# Design review: a minibinder against a Poribacteria glycosyltransferase

The target was a glycosyltransferase family 2 protein from a Poribacteria bacterium.

Target sequence: MIPVDVLTVLGPGRTIREPVLSALKNQGDVALEHYVIKGPLRLPREGRFDAIVRARNRAKQLGTAHYAMFLDDDIVLPPRGIEKLVLALIFNPRYAAIGIDYQGLAQPSSWAVHVAMRAVLFIRPILERIHFRTEPGTCECLCCCEDIRRMGYCIDYLPGLRAEHLKWL

Starting sequence of the 63-residue minibinder: MRDLNRAIESPALVTEVARQLGLDPDDPRNRRRVSRGVLVSRDPNSMTVRFPEEGIEIEITRV

A model of the two together, with the target as the first chain:
């Protein structure tokens, strides 16, 4: 079984939905440790994205597995989804990370420029070199994708794999 | 007992908590961070640590 650390940043007052937890039990030949980072509360003069950035930078420090996955509290992975992402990284060494499309908006072309951090598997040695950040009006996901490309690595969605994004419930 | 809410005071507990968080227990920065935490709860398959100064809580579960 291949070790994978699953990292969930959970906003104040939220809980992880049961279908998300159930799906984690069916991820194939992977050994999962699930880290849930609850918080952070916004600091004085801090915007919404600043708190998320602090949480992701804290989360990436957790665990020792070579593969680390960010997984939000409302994403239901397909069966063997994490295993398929691990295999994709093994066979595509130019990739720093590979994500799962959950919106059904992934197109074969330009949409791969922006991979959301709601369901994305990283190679930890590269993740350790990334510092999550924002710019005015820009989410940490886009900034991360830009920084990965500046390092000379690729990031994309895995074709043919789809997760379910749970709506407001 | 699952609801401990204990300060992480002893060097041995700092080491054990750091290891479970996947932090290098020999790094003085990690030891300092962990020692500022509160061990909220612990059972065979999970552990929860609160870091009041950072305003976060970390829960680890073996799936």

The site centred on a target strand running from Leu32 to Lys38, with neighbouring loops and helices contributing Leu24, Lys25, Pro40, Arg54, Arg58 and Gln61 to Thr64. The binder's fourth strand lay alongside the target strand, paired through backbone hydrogen bonds. All structures and binding outcomes here were computed, and none was measured. Each trial modified the best design so far, called the parent.

## The paired strand and its flanks

Trial 1 made Glu59→Ile and Ile60→Pro in the binder's fourth strand. Glu59 had formed a backbone hydrogen bond with target Val36 and a salt bridge with target Lys38, while Ile60 had rested against target Tyr35. According to the structural model, the pair greatly decreased binding. No reliable bound arrangement emerged. Proline lacks an amide hydrogen and may have distorted the strand, though its effect was not isolated.

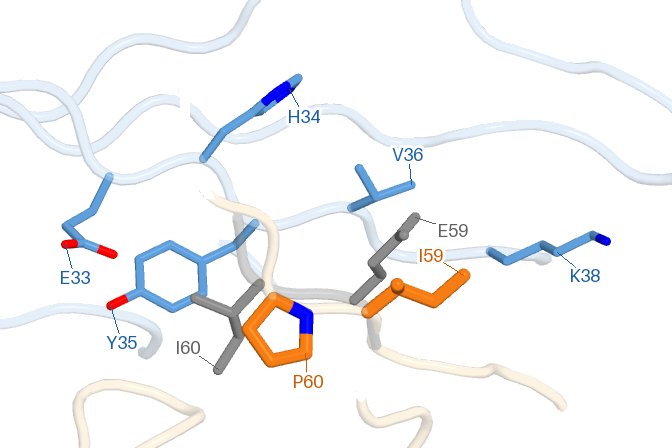
Glu59→Ile and Ile60→Pro near target Tyr35, Val36 and Lys38, with old side chains gray, new ones orange and target residues blue. These views use one predicted model apiece and draw its polar contacts as dashes; the text follows the consensus of the predictions, so the two can differ.

Trial 2 combined Phe51→Ser in the third strand with Val63→Thr at the C-terminus. Phe51 had grazed target Arg58; Val63 had nestled against target Leu24, Lys25 and Leu32, bonding to the Leu32 backbone. These changes in the binder sharply weakened predicted binding. The binder could not be placed with confidence. Both changes made hydrophobic positions polar, which could have harmed the fold, the terminal packing or both.

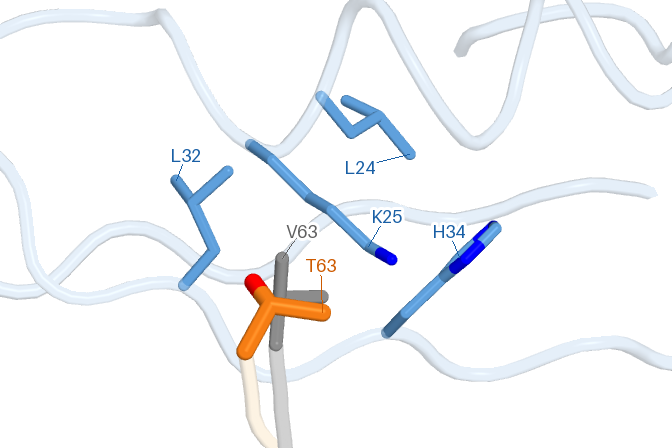
Val63→Thr beside target Leu24, Lys25, Leu32 and His34.

Trial 3 paired Leu21→Lys in the first helix with Glu59→Pro. Leu21 had touched target Leu62 and bonded to the Gly63 backbone; Glu59 had engaged target Val36 and Lys38. The changes rendered the binder far less potent at binding in the prediction. No dependable complex remained, perhaps because proline disrupted strand pairing or lysine suited a nonpolar neighbour poorly.

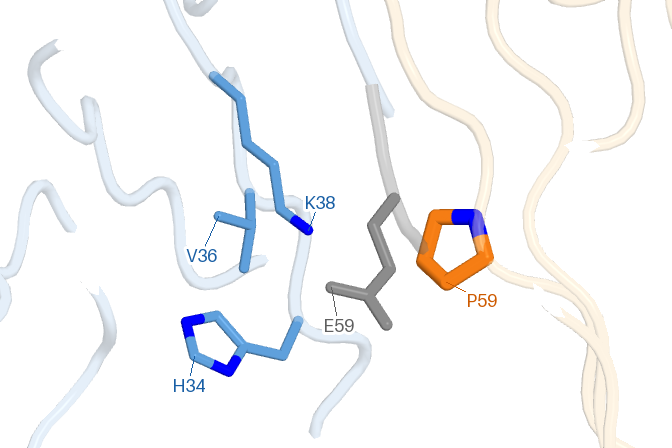
Glu59→Pro near target His34, Val36 and Lys38, with the variant laid onto the parent's pose.

Trial 4 introduced Gly22→Tyr and Ile56→Trp. Gly22, in a loop, had skimmed target Tyr35, Gln61, Gly63 and Thr64; Ile56, early in the fourth strand, had leaned on target Ile37, Pro40 and Arg58. According to the model, binding fell steeply. The binder's position was too uncertain for contacts to explain the loss, although tyrosine may have crowded a space suited to glycine.

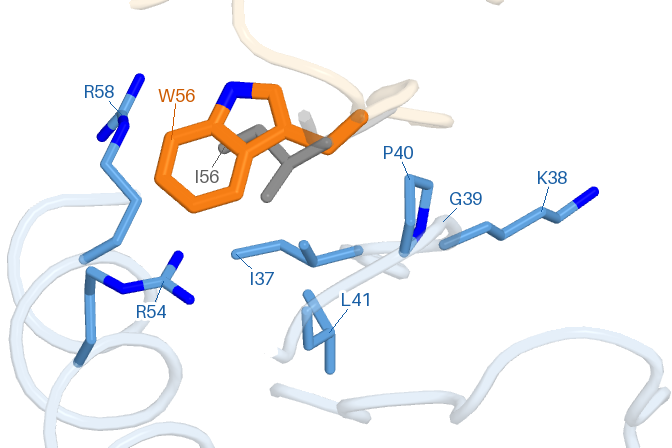
Ile56→Trp among target Ile37, Pro40, Arg54 and Arg58.

Trial 5 made Thr61→Ile and Arg62→Tyr late in the same strand. Thr61 had paired with the backbone of target His34, and Arg62 had formed a salt bridge with target Glu33. Together the changes severely weakened computed binding. They left no trustworthy docking, and the missing charge pair was one plausible contributor.

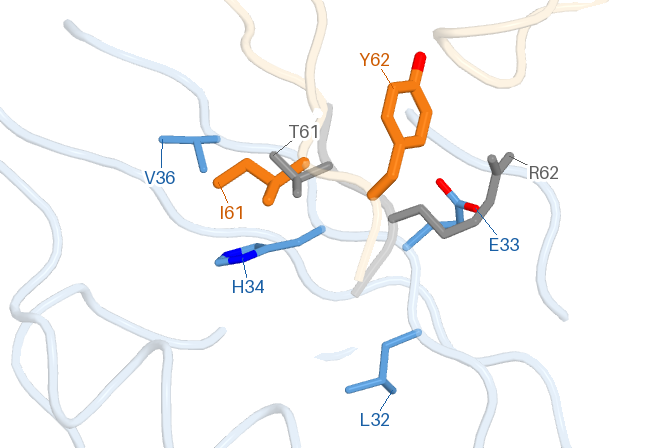
Thr61→Ile and Arg62→Tyr opposite target Leu32, Glu33, His34 and Val36.

Trial 6, still on the starting design, combined Ile56→Trp with Glu59→Val. Ile56 had contacted target Ile37, Pro40 and Arg58, and Glu59 target Val36 and Lys38. This pair rendered the design a more potent binder in the model, and it became the parent.

Trp56 kept the old contacts and also reached target Arg54 and Ala55. Val59 preserved the backbone bond and packed against Lys38 in place of the salt bridge, while binder Gln20 gained a backbone hydrogen bond to target Tyr35. The broad indole and valine's preference for strands could both have helped. Since tryptophan was tolerated here, Gly22→Tyr became the likelier culprit in trial 4.

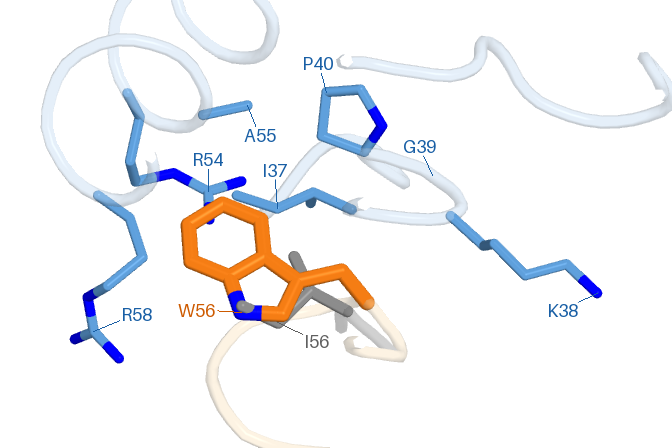
Ile56→Trp with target Ile37, Pro40, Arg54, Ala55 and Arg58.

## The first helix, its loop and the middle of the strand

Trial 7 placed Gly22→Tyr and Leu23→Phe in the loop after the first helix. Both old residues had brushed target Gln61, and Gly22 also Gly63 and Thr64. According to the structural model, the changes greatly decreased binding. Neither ring found a stable target contact. The binder shifted, and its Gln20 and Leu21 lost their hold on target Tyr35, Leu62 and Gly63, despite new strand contacts around target Lys38. The loop probably could not accommodate the added bulk.

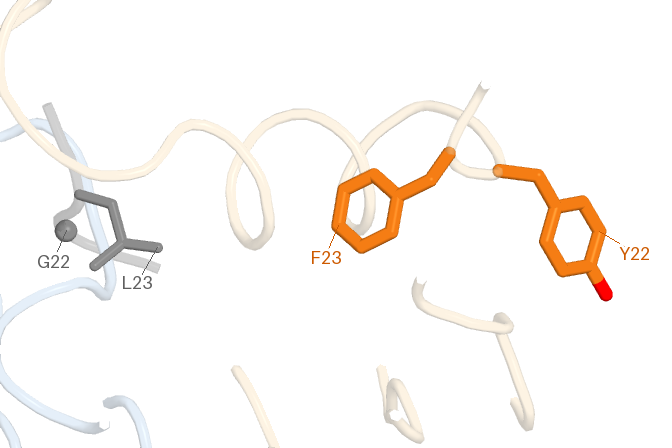
Gly22→Tyr and Leu23→Phe, with the parent laid onto the new pose and no target residue near enough to draw.

Trial 8 made Ile58→Tyr and Ile60→Pro, replacing strand residues that had lain against target Leu62 and Tyr35, respectively. These changes in the binder sharply weakened predicted binding. No credible placement was found. As in trials 1 and 3, proline may have spoiled the strand, though the larger tyrosine could also have interfered.

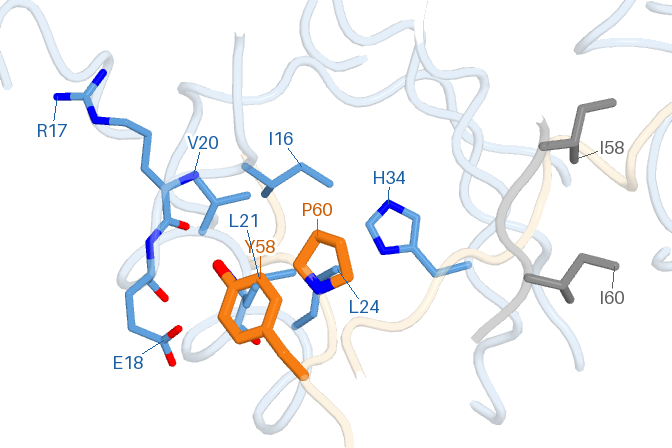
Ile58→Tyr and Ile60→Pro laid onto the parent's pose, with target residues including Leu21, Leu24 and His34.

Trial 9 tested Leu23→Thr and Val59→Ala. Leu23 had just reached target Gln61, and Val59 had engaged target Val36 and Lys38. The changes rendered the binder neither clearly more nor less potent in the prediction, so the parent stayed. Thr23 still grazed Gln61, and Ala59 kept the backbone bond without the Lys38 packing. Binder Leu21 came off target Leu62, and backbone hydrogen bonds from binder Glu54 and Gly55 to target Arg54 and Leu41 disappeared. At position 59, backbone pairing seemed to matter more than side-chain packing.

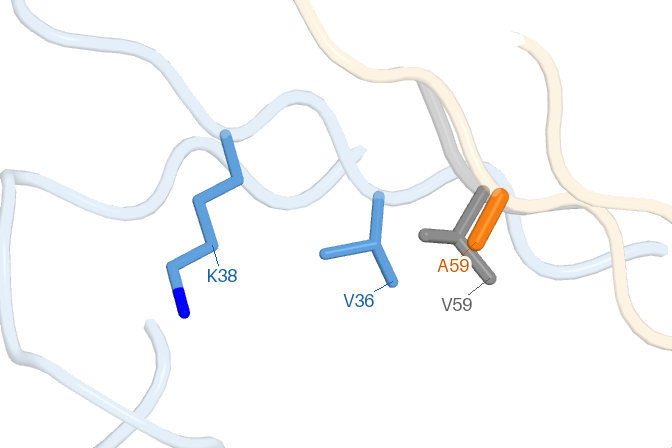
Val59→Ala beside target Val36 and Lys38.

Trial 10 combined Gln20→Trp in the first helix with Ile60→Met. Both old residues had met target Tyr35, Gln20 through a backbone hydrogen bond and Ile60 through packing. According to the model, the pair increased binding, and both changes were carried forward. Trp20 retained the hydrogen bond and Met60 spanned target Glu33 and Tyr35, although binder Leu21 lost its packing with target Leu62. Methionine's longer reach may have helped, but it was not tested alone.

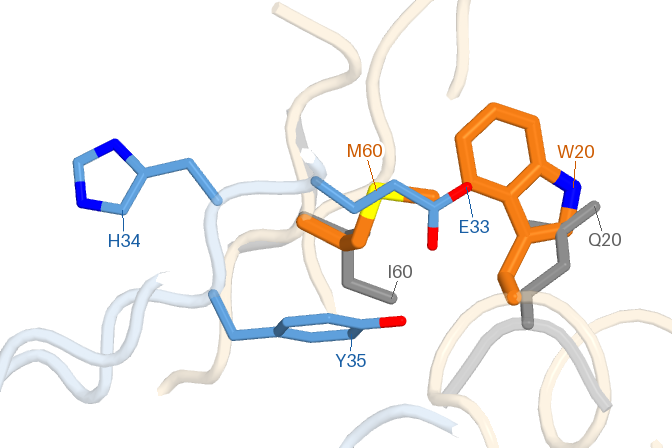
Ile60→Met and Gln20→Trp near target Glu33, His34 and Tyr35.

## The target's arginine patch and the Tyr35 surface

Trial 11 made Glu53→Gln and Glu54→Lys in the loop before the fourth strand. Glu53 had lightly touched target Leu43; Glu54 had made a backbone hydrogen bond to target Arg54 and a salt bridge with Arg58. The changes greatly weakened modelled binding. Neither new residue held a contact, binder Arg33 let go of target Arg58 and Gln61, and binder Gly55 lost its bond to target Leu41. Reversing the charge beside the arginines probably caused repulsion, which a new salt bridge from binder Glu57 to target Lys38 did not offset.

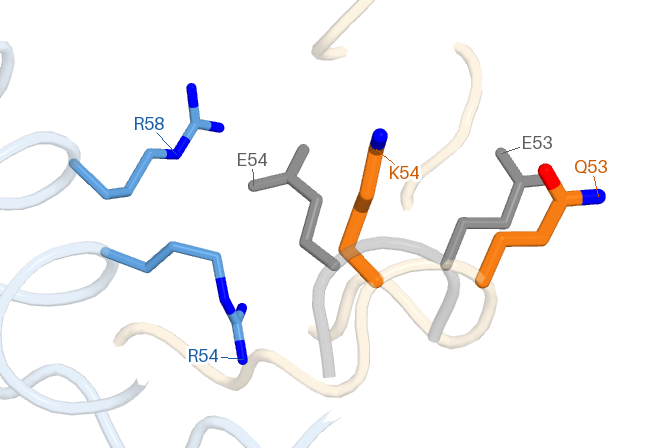
Glu54→Lys and Glu53→Gln near target Arg54 and Arg58.

Trial 12 introduced Trp20→Arg and Met60→Gln. Trp20 had hydrogen-bonded to target Tyr35, and Met60 had covered target Glu33 and Tyr35. The pair rendered the binder more potent in the prediction, giving a new parent. Arg20 only skimmed Tyr35, whereas Gln60 stayed against the ring and hydrogen-bonded to Glu33. Binder Arg62 also gained packing with Glu33. Glutamine plausibly suited this partly polar surface, though an effect of replacing Trp20 could not be excluded.

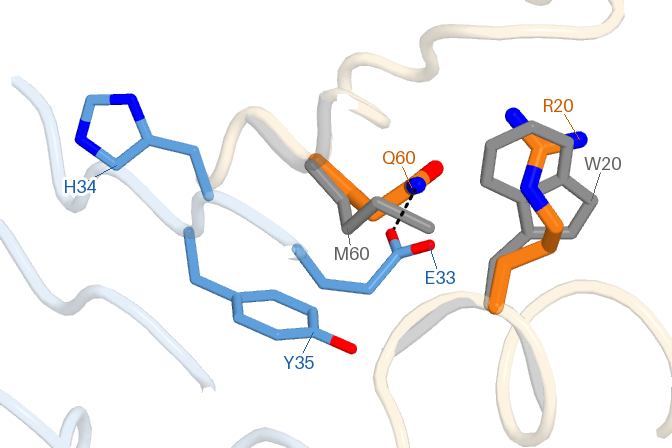
Met60→Gln and Trp20→Arg beside target Glu33, His34 and Tyr35.

Trial 13 tested Arg20→Phe and Gly22→Pro. Both old residues had made glancing contact with target Tyr35, and Gly22 also with Gln61, Gly63 and Thr64. According to the structural model, binding dropped steeply. Phe20 remained peripheral. Pro22 pressed against target Tyr35 and Gly63, but binder Leu21 lost its backbone bond to Gly63. Together with the tyrosine variants, this suggested that position 22 needed glycine's small size or backbone freedom.

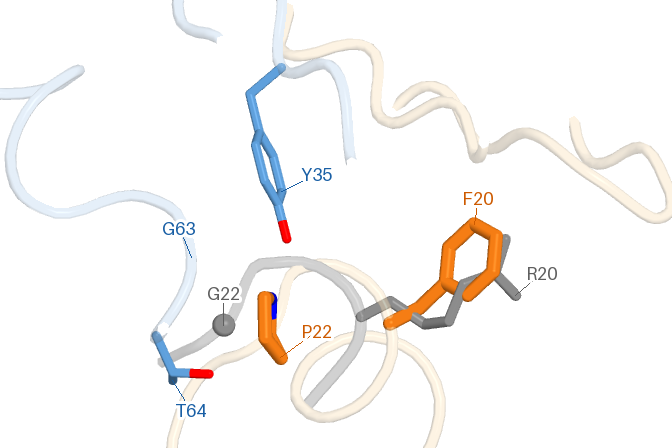
Gly22→Pro and Arg20→Phe near target Tyr35, Gly63 and Thr64.

## The two ends of the strand

Trial 14 made Ile58→Met and Val63→Ile. Ile58 had touched target Leu62, and Val63 target Leu24, Lys25 and Leu32. These changes in the binder weakened predicted binding. Met58 added contact with target Arg58, while Ile63 exchanged Leu24 for target His34. Binder Glu54 and Gly55 lost backbone bonds and Val59 its packing, but similar losses had been tolerated in trial 9. A poorer fit of either new side chain was therefore plausible.

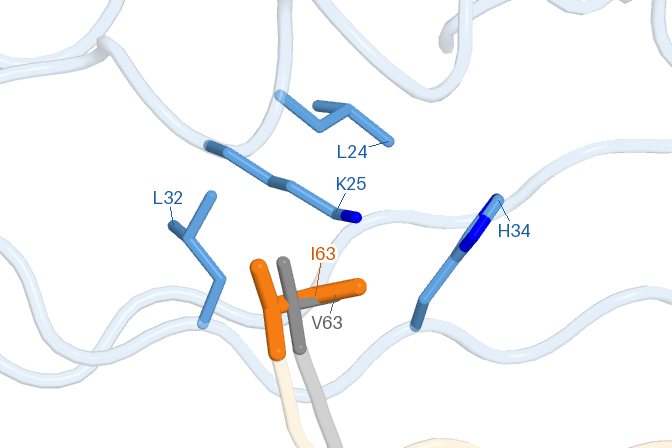
Val63→Ile among target Leu24, Lys25, Leu32 and His34.

Trial 15 combined Glu54→Asn with Glu57→Leu. Glu54 had engaged target Arg54 and Arg58, and Glu57 the backbone of target Lys38. The changes rendered the binder much less potent in the model. Leu57 kept the backbone bond and packed against Lys38, but Asn54 made no lasting contact, and binder Arg33 came away from target Arg58. Extra packing along the strand apparently could not replace the lost charge attraction.

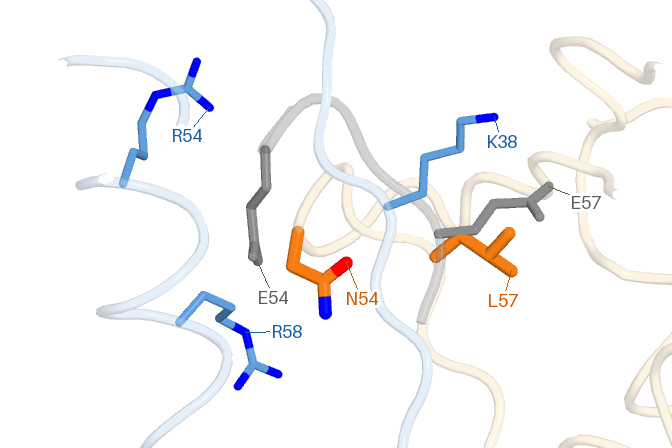
Glu57→Leu and Glu54→Asn with target Lys38, Arg54 and Arg58.

Trial 16 made Glu53→Tyr and Glu54→Gln, where the old residues had grazed target Leu43 and engaged the target arginines, respectively. According to the model, the pair decreased binding. Tyr53 found no consistent partner, while Gln54 hydrogen-bonded to target Arg58. That neutral bond may have partly replaced the salt bridge, consistent with a smaller loss than in the variants carrying lysine or asparagine there.

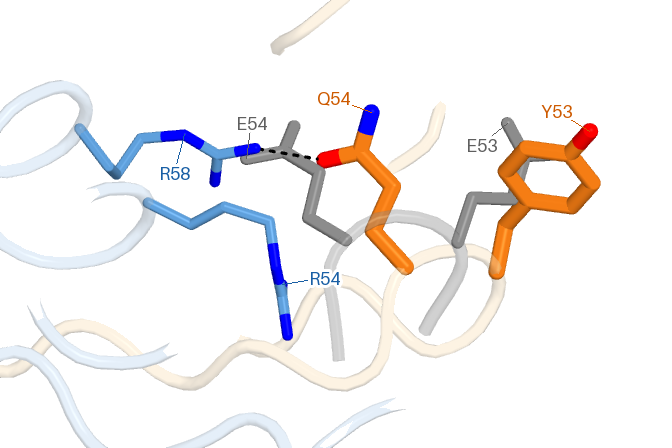
Glu54→Gln and Glu53→Tyr near target Arg54 and Arg58.

Trial 17 paired Glu53→Leu with Arg62→Ile. Glu53 had brushed target Leu43, and Arg62 had both packed and formed a salt bridge with target Glu33. The changes weakened computed binding. Leu53 made no steady contact, and Ile62 kept only the packing. As in trial 5, losing the salt bridge probably contributed, although removing negative charge from the loop could also have mattered.

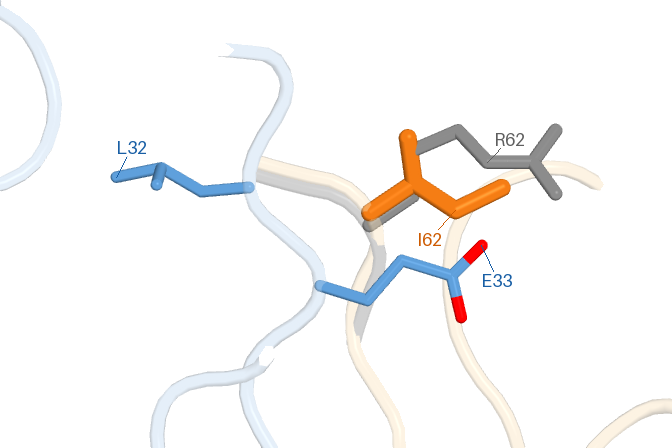
Arg62→Ile beside target Leu32 and Glu33.

## The whole interface

The best design came from trial 12 and differed from the start by Gln20→Arg, Ile56→Trp, Glu59→Val and Ile60→Gln. It was predicted to bind far better than the starting design, with a confidently modelled interface.

Final sequence: MRDLNRAIESPALVTEVARRLGLDPDDPRNRRRVSRGVLVSRDPNSMTVRFPEEGWEIVQTRV

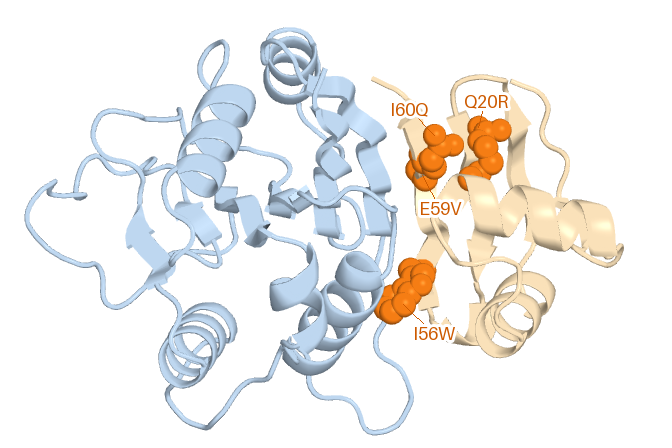
The final complex, with the target pale blue, the binder pale orange and side chains that differ from the start as orange spheres.

Because every trial changed two residues, preferences at single positions remained inferences. The predictions favored a regular binder strand, with the backbones of positions 57, 59, 61 and 63 paired to target Lys38, Val36, His34 and Leu32. Along it, they favored tryptophan at 56 against target Ile37, Pro40, Arg54, Ala55 and Arg58, isoleucine at 58 against target Leu62, and a compact valine at 63. Position 60 fared best with glutamine, which could lie on target Tyr35 while bonding to Glu33. Position 59 accepted valine or alanine, and position 20 accepted varied side chains.

The predictions also favored complementary charges at both ends of the strand: binder Glu54 facing target Arg58, and binder Arg62 facing target Glu33. They disfavored designs that removed either charge, replaced binder Gly22 or put proline in the pairing strand, even when new packing appeared elsewhere.